# Reading the interface of a minibinder for holo-[acyl-carrier-protein] synthase

The target is holo-[acyl-carrier-protein] synthase from Pseudomonadota, the enzyme that attaches a phosphopantetheine arm to acyl carrier protein. Its site is mostly helical, with arginines beside a patch of phenylalanines.

Target sequence: MIVGIGTDIASIPRIEAAWKRTGDRFARRILTDAEYAVFEQRSFSPAYLATRFAAKEAASKAFGTGIGKVSFQEMEITNLESGAPVMTFSGAAEVLQMEKGIQHIHISLSDEKEFAQAFVIFES

Starting minibinder, 67 residues: SPLEKAVIDAVLDALDEALREGGEARRRSVMMDRVIEKGQAAGYSEQQVRDAGSEILDIYIEVFIDR

This is the structural model for those sequences.
């Protein structure tokens, strides 16, 4: 049963401008330590940063909370060997995941020249 | 610079408060007041914090608040 759905579109130039203006603090606000290591390996790709921002915003919408009760640091996107993205939760986001009976998290990420898009489905 | 670093930290802290609290806390004037308070606690004058922080706060509002 689908118990939540969220989508978000982020401007890659806007994310890049914020990152270039304030550097590490901006990126580390959005990214976990593990994600930041990947960001660095991808030569600080603005698209990588924007897709993770969009994914976490989309997840917060699927929770029905927005960012606030759940934070960027409580969500982490990793990739399987196939390249498929996987999202996991910690802290308050994990508590909320358990309260809502979320057993499966489905995400899809895409980016194009100026935009990054994320789609998140929570399934019980 | 030490001033810019302190101001970025203050903006991030004010942003966290705004996102957690909602409502009035998300108004630019309230957020700027908190940025100034935090920057003064770090040892800088109101004018130093306002001058360094105004653009940074607007960028962060555009990204995180004005969605």
């Amino acid at each position: 049963m689908i118990v939540g759905i969220g989508t978000d579109i982020a401007s890659i130039p806007r994310i890049e401008a914020a990152w270039k203006r304030t550097g590490d603090r901006f990126a580390r606000r959005i990214l976990t330590d593990a994600e930041y290591a990947v960001f660095e390996q991808r030569s600080f790709s603005p698209a990588y940063l924007a897709t993770r921002f969009a994914a976490k915003e989309a997840a917060s919408k699927a929770f029905g909370t927005g960012i606030g009760k759940v934070s960027f640091q409580e969500m982490e996107i990793t990739n399987l060997e196939s390249g498929a993205p996987v999202m996991t939760f910690s802290g308050a986001a994990e508590v909320l995941q358990m309260e809502k009976g979320i057993q499966h998290i489905h995400i899809s990420l895409s980016d194009e020249k100026e935009f990054a898009q994320a789609f998140v489905i929570f399934e019980s | 610079s030490p001033l810019e670093k302190a101001v970025i930290d203050a903006v991030l802290d004010a942003l966290d408060e705004a996102l957690r609290e909602g409502g009035e806390a998300r108004r630019r004037s309230v957020m700027m007041d908190r940025v100034i308070e935090k920057g003064q606690a770090a040892g800088y004058s109101e004018q130093q914090v306002r001058d360094a922080g105004s653009e940074i706060l607007d960028i962060y509002i555009e990204v995180f608040i004005d969605r």

Nobody has measured binding here; every structure and outcome is a computed prediction. The binder meets the target mainly through its first and third helices, and each round compares a variant with the running best.

## 1. Positions 9 and 63

Binder D9, in helix 1, forms a salt bridge with target R25, while V63, in helix 3, touches target R14, F26 and F53. Tighter or looser binding after D to L at position 9 and V to L at position 63?

Looser, by prediction, so the start stays. L9 merely rests against target R25, and L63 loses target F53. Either loss could be responsible.

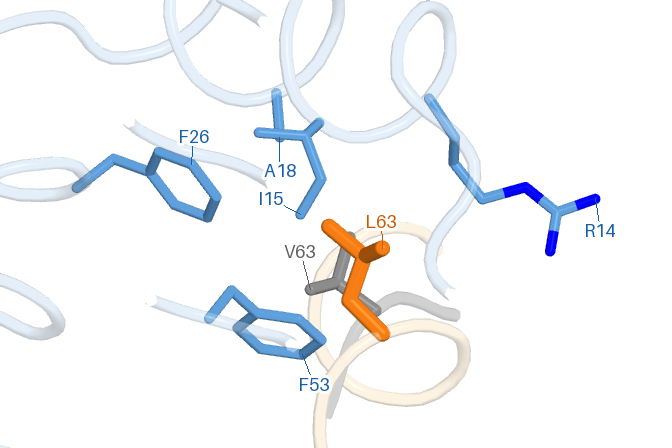
V to L at position 63 near target R14, F26 and F53, with the old side chain gray, the new one orange and target residues blue. The close-ups each come from a single predicted structure, whose polar contacts are dashed; some don't hold up in repeat predictions, and the text doesn't count them.

## 2. Position 8

Binder I8, in helix 1, lies against target T22 and R25. How is the thermodynamic favourability of binding affected by I to L at position 8?

It is essentially unaffected in the model, and I8 stays. Leucine reaches the same partners, suggesting that either shape fits. Elsewhere, binder E4 loses its salt bridge to target R21, and binder K5 nears the similarly charged target R25.

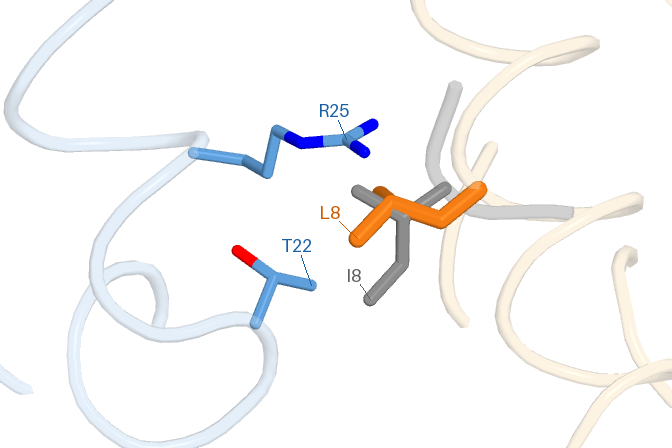
I to L at position 8, beside target T22 and R25.

## 3. Positions 26 and 64

Binder R26, in a loop, grazes target I67; F64, in helix 3, nestles among target F26, R29, I30, F53 and F72. With R to E at position 26 and F to Y at position 64, does binding drop?

Yes, predicted binding drops, and neither is kept. E26 has no lasting contact. Y64 loses target I30 and trades packing against target R29 for a hydrogen bond. We cannot divide the blame between them.

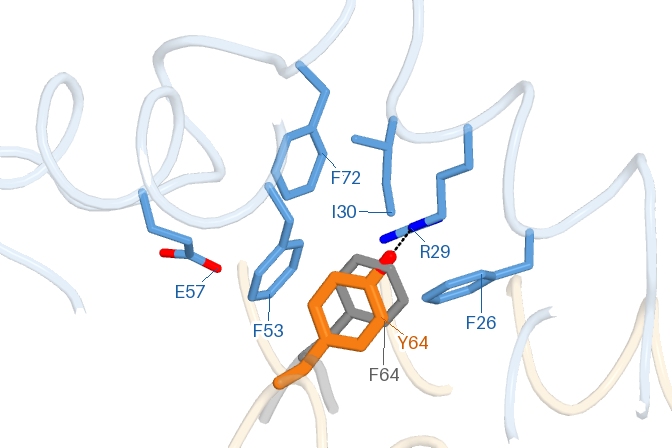
F to Y at position 64, among target F26, R29, I30, F53 and F72.

## 4. Positions 12 and 15

In helix 1, binder L12 touches target R25, while L15 has no stable partner. Do L to F at position 12 and L to V at position 15 leave binding better or worse than the running best?

Better, the model says, and both carry forward. F12 spans target R25, F26 and R29, V15 stays clear, and binder L19 now meets target I67. The broad ring plausibly helps, though its effect is not isolated.

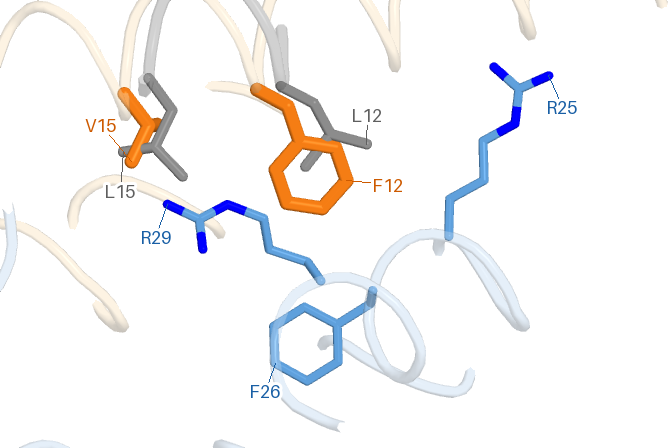
L to F at position 12 and L to V at position 15, with target R25, F26 and R29.

## 5. Position 59

Binder I59, in helix 3, leans on target A18 and R21. Is I to E at position 59 harmful or helpful to the complex?

Harmful, as computed, so I59 stays. Glutamate keeps both contacts and adds a salt bridge to target R21, but binder E4 loses its own, and binder I56 leaves target T22. Exchanging one ion pair for another probably fails to repay the cost of taking a carboxylate partly out of water.

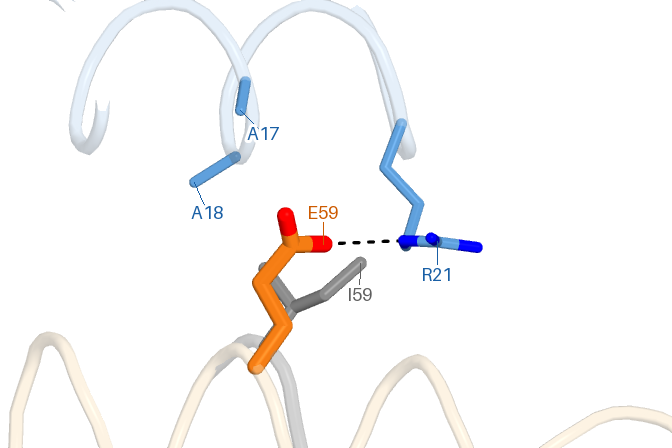
I to E at position 59, by target A17, A18 and R21.

## 6. Positions 5 and 64

Binder K5, in helix 1, brushes target R25, and F64 contacts target F26, R29, F53 and F72. Would you keep or drop K to D at position 5 with F to Y at position 64?

Either way; predicted binding hardly shifts, and the running best stands. D5 forms a salt bridge with target R25, while Y64 loses target R29. A gain may offset a loss, or both may matter little.

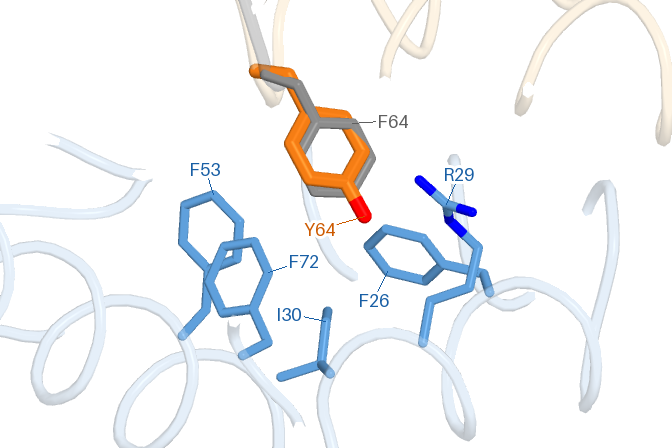
F to Y at position 64, facing target F26, R29, F53 and F72.

## 7. Positions 55 and 67

Binder E55, in helix 3, pairs with target R21. The binder's terminal R67 forms salt bridges with target D8 and E57 and touches target F53. Tighter or looser after E to L at position 55 and R to K at position 67?

Looser in the prediction; both are discarded. L55 loses steady contact, and K67 gives up target F53 and the bridge to E57, retaining that to D8. The missing charge pairs likely matter.

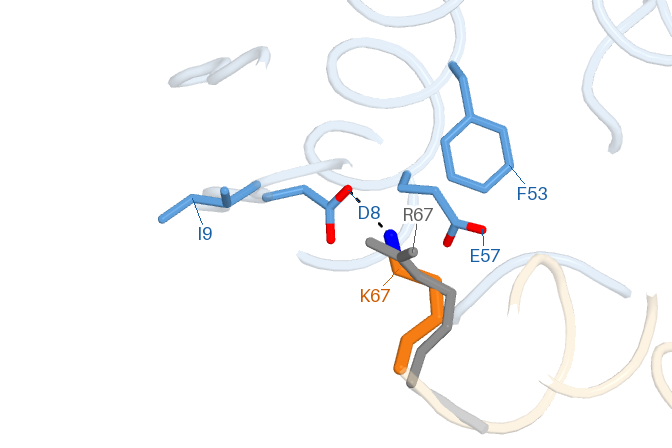
R to K at position 67, near target D8, F53 and E57.

## 8. Position 62

Binder E62, in helix 3, makes a salt bridge with target R14. What does E to L at position 62 do to the favourability of binding?

It stays about level in the model, and E62 remains. Leucine only skims target R14, so this bridge seems dispensable, perhaps because water competes well for both charges.

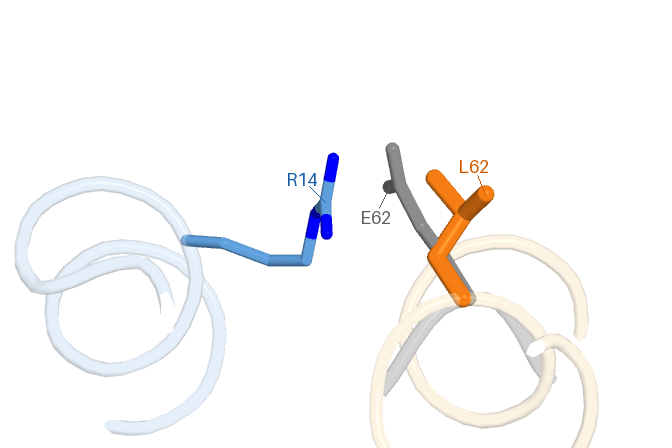
E to L at position 62, beside target R14.

## 9. Positions 56 and 59

In helix 3, binder I56 covers target R21 and T22, and I59 covers target A18 and R21. Judge I to E at position 56 with I to Q at position 59: does binding drop?

Yes, predicted binding drops steeply, and both isoleucines stay. E56 pairs with target R21 but leaves T22, Q59 keeps the old partners, and binder E4 loses its bridge. This stretch appears to prefer nonpolar side chains, which suit arginine's hydrocarbon stem.

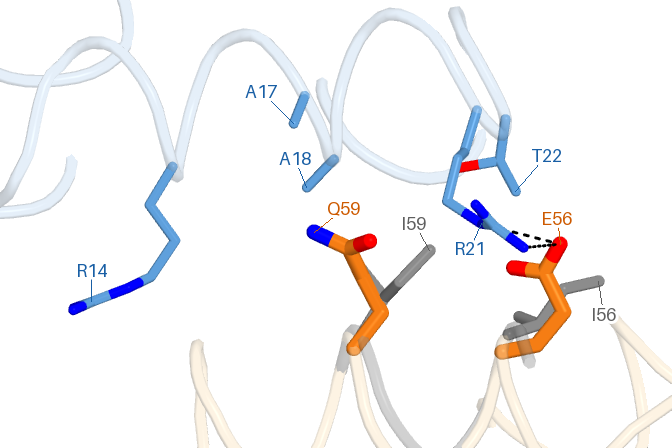
I to E at position 56 and I to Q at position 59, with target A18, R21 and T22.

## 10. Position 64

Binder F64 sits against target F26, R29, F53 and F72. Does F to N at position 64 leave binding better or worse than the running best?

Far worse, by prediction, so F64 stays. The model cannot place the variant reliably, leaving no contacts to read. A small polar amide presumably cannot replace a ring among phenylalanines.

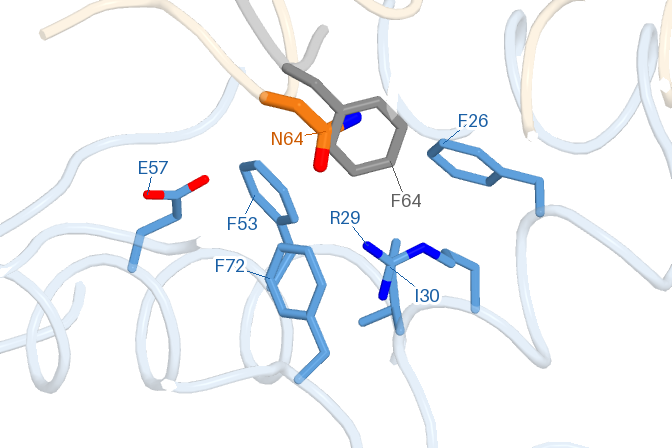
F to N at position 64, with target F26, R29, F53 and F72.

## 11. Positions 60 and 67

Binder Y60, in helix 3, touches target F26 and hydrogen-bonds to target T22; binder R67 pairs with target D8 and E57. Are Y to R at position 60 and R to E at position 67 harmful or helpful together?

Very harmful, as modelled, and neither is kept. No dependable bound arrangement emerges. Repulsion is plausible at either position, since R60 would sit near target arginines and E67 near target acids.

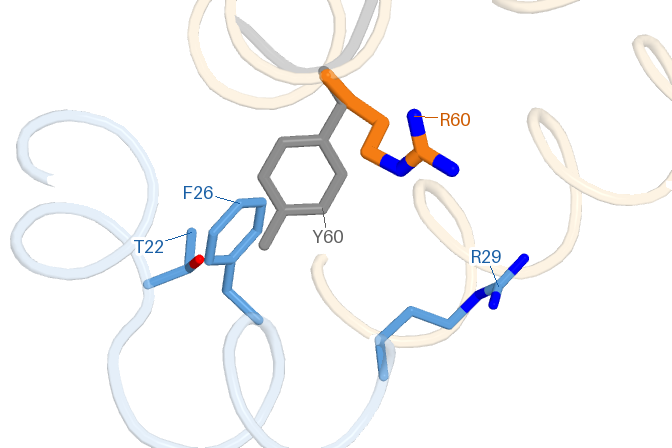
Y to R at position 60, laid onto the earlier design's pose, near target T22, F26 and R29.

## 12. Positions 56 and 64

Binder I56 rests on target R21 and T22, and F64 on the target's phenylalanine patch. Would you keep or drop I to T at position 56 with F to A at position 64?

Drop it; predicted binding suffers badly. The binder's placement becomes uncertain. Losing the ring could suffice, as round 10 suggests, though threonine may add to the damage.

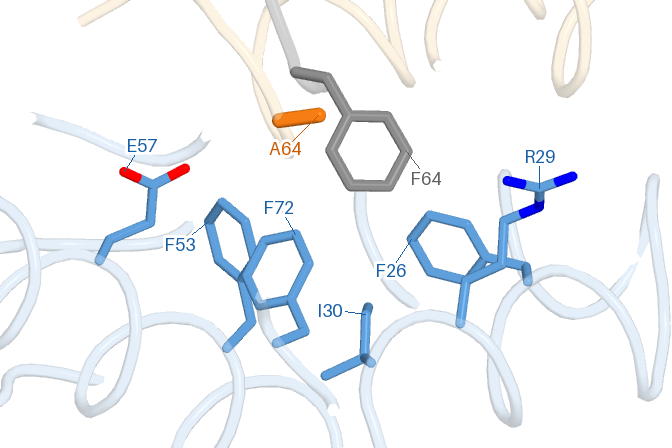
F to A at position 64, with target F26, I30, F53 and F72.

## 13. Positions 55 and 56

Binder E55 pairs with target R21, and I56 touches target R21 and T22. Tighter or looser after E to W at position 55 and I to D at position 56?

Much looser, the model predicts, so neither stays. W55 scarcely reaches target R21. D56 bridges to that arginine, but binder E4 and I59 lose hold of it. Again, a new charge pair seems a poor substitute for nonpolar packing.

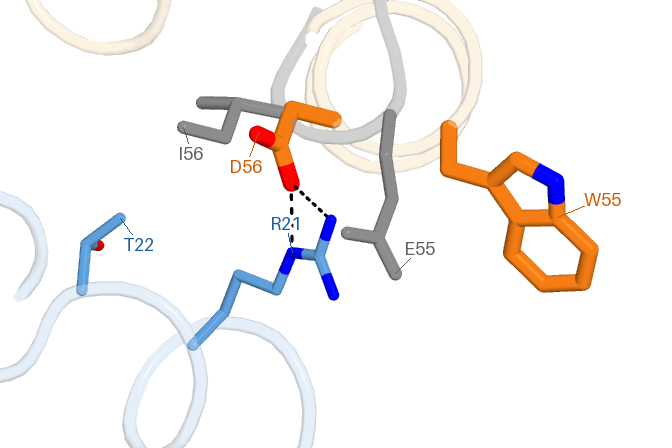
E to W at position 55 and I to D at position 56, by target R21 and T22.

## 14. Position 12

Binder F12 lies across target R25, F26 and R29. How does F to H at position 12 affect the favourability of binding?

It goes up in the prediction, giving a new running best. H12 loses target F26 but hydrogen-bonds to target R29 through both side chain and backbone, and binder V15 now touches that arginine too. These bonds apparently outweigh packing lost here and at binder I8, L19 and I56.

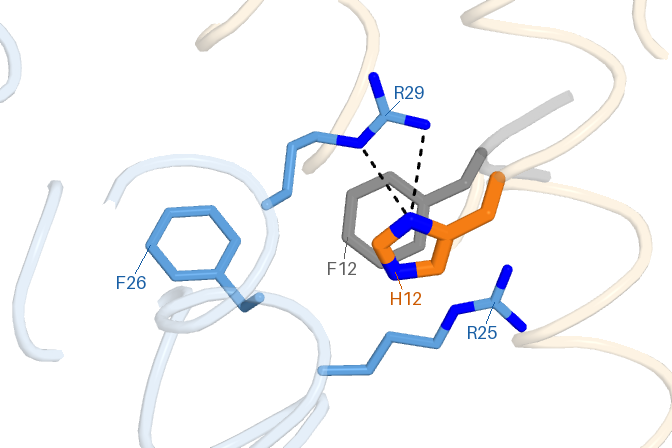
F to H at position 12, against target R25, F26 and R29.

## 15. Positions 29 and 60

Binder S29, in helix 2, has no regular target contact; Y60 touches target T22 and F26, hydrogen-bonding to the former. With S to D at position 29 and Y to L at position 60, does binding drop?

No, predicted binding climbs, and both carry forward. D29 stays clear, while L60 keeps the packing without the hydrogen bond. Binder H12 gains target F26 and a hydrogen bond to the backbone of target T22. Leucine may make room for it, or aspartate may complement the arginine-rich site from afar.

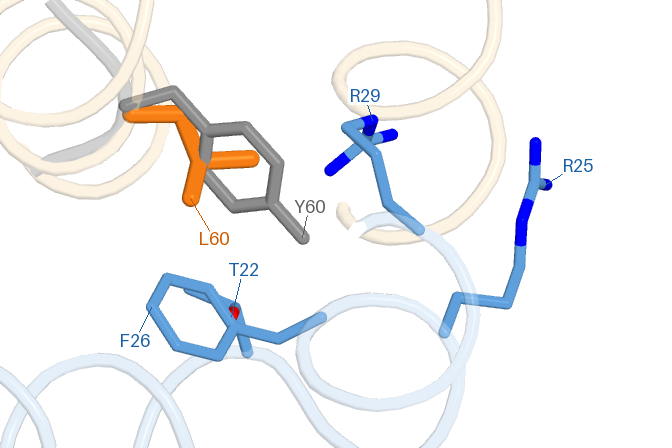
Y to L at position 60, near target T22, R25, F26 and R29.

## 16. Positions 12 and 14

Binder H12 hydrogen-bonds to target T22 and R29, while nearby A14 makes no lasting contact. Do H to F at position 12 and A to V at position 14 leave binding better or worse?

Worse, as computed, so the running best holds. F12 touches target T22, R25, F26 and R29 without hydrogen bonds, and V14 finds no partner. Together with round 14, this points to the value of histidine's polar ring.

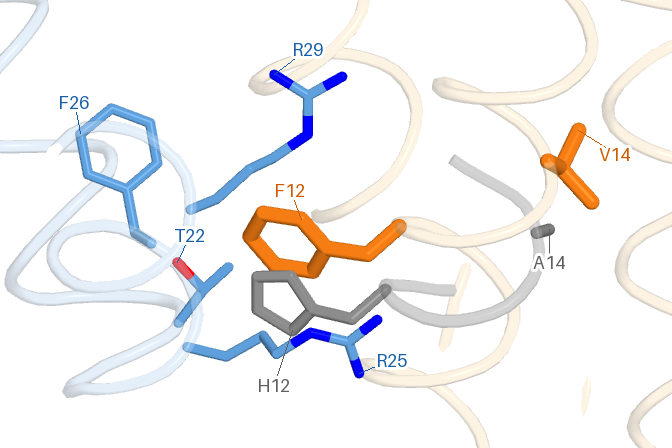
H to F at position 12 and A to V at position 14, with target T22, R25, F26 and R29.

## 17. Positions 13 and 19

In helix 1, binder D13 forms a salt bridge with target R25, and L19 touches target I67. Are D to Y at position 13 and L to T at position 19 harmful or helpful together?

Strongly harmful in the model; both are rejected. Y13 only grazes target R25. T19 keeps target I67 and hydrogen-bonds to target R29, which binder H12 loses entirely. The missing bridge and the disrupted histidine bonds may both contribute.

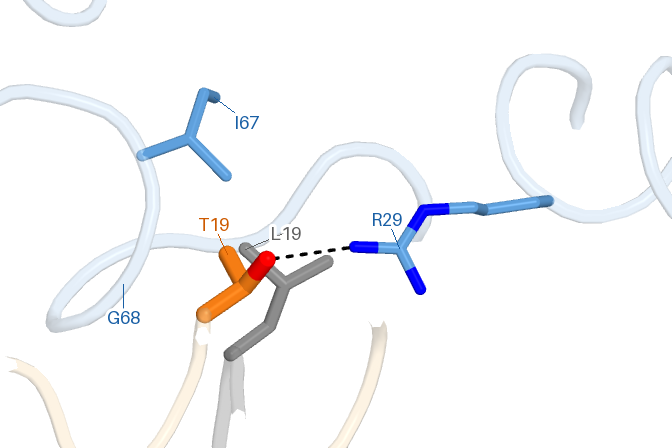
L to T at position 19, near target R29, I67 and G68.

## 18. Positions 9 and 67

Binder D9 pairs with target R25, and binder R67 with target D8 and E57. Would you keep or drop D to Q at position 9 with R to M at position 67?

Drop it; expected binding suffers greatly. Q9 hydrogen-bonds to target R25, and M67 still lies against target F53 and E57, but their salt bridges are gone. That likely costs more than is gained by removing a positive charge near target R14 and K61.

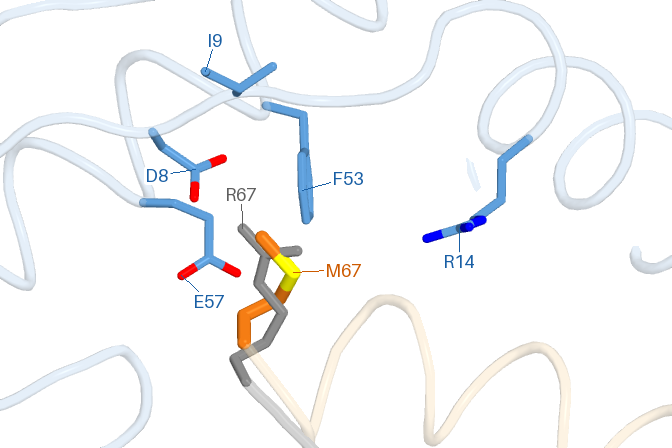
R to M at position 67, among target D8, R14, F53 and E57.

## 19. Positions 9 and 13

Binder D9 and D13 both form salt bridges with target R25. Tighter or looser after D to S at position 9 and D to E at position 13?

Far looser, by prediction, and both aspartates stay. Neither replacement does more than brush target R25. Glutamate keeps the charge yet loses the bridge, suggesting that geometry also matters, though its effect cannot be separated from serine's.

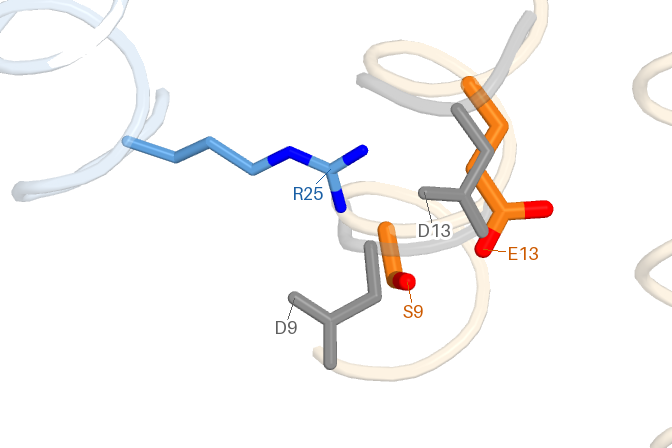
D to S at position 9 and D to E at position 13, beside target R25.

## What this target wants

The overall best comes from round 15 and carries H12, V15, D29 and L60. It ranks far above the start, with a confidently predicted interface.

Final sequence: SPLEKAVIDAVHDAVDEALREGGEARRRDVMMDRVIEKGQAAGYSEQQVRDAGSEILDILIEVFIDR

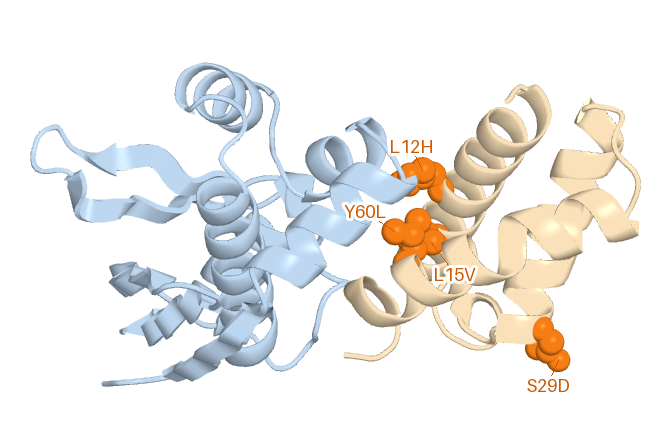
The final complex, with the target pale blue, the binder pale orange and side chains that differ from the start as orange spheres.

On binder helix 1, the predictions favor aspartates at positions 9 and 13 facing target R25, and histidine at 12, which both packs and hydrogen-bonds at target R29.

On helix 3, they favor an aromatic ring at position 64 against target F26, F53 and F72, with phenylalanine the safest choice. Nonpolar side chains at 56, 59 and 60 suit the surface formed by target A18, R21, T22 and F26. At the binder's end, arginine at 67 is preferred for reaching both target D8 and E57. Binder positions 8 and 62 tolerate leucine.

The predictions argue against shrinking binder position 64, placing acids at 56 or 59 just because an arginine is near, or removing the charges at 9, 13 and 67. Single replacements support the preferences at 12, 59 and 64; the others rest on paired replacements and are less certain.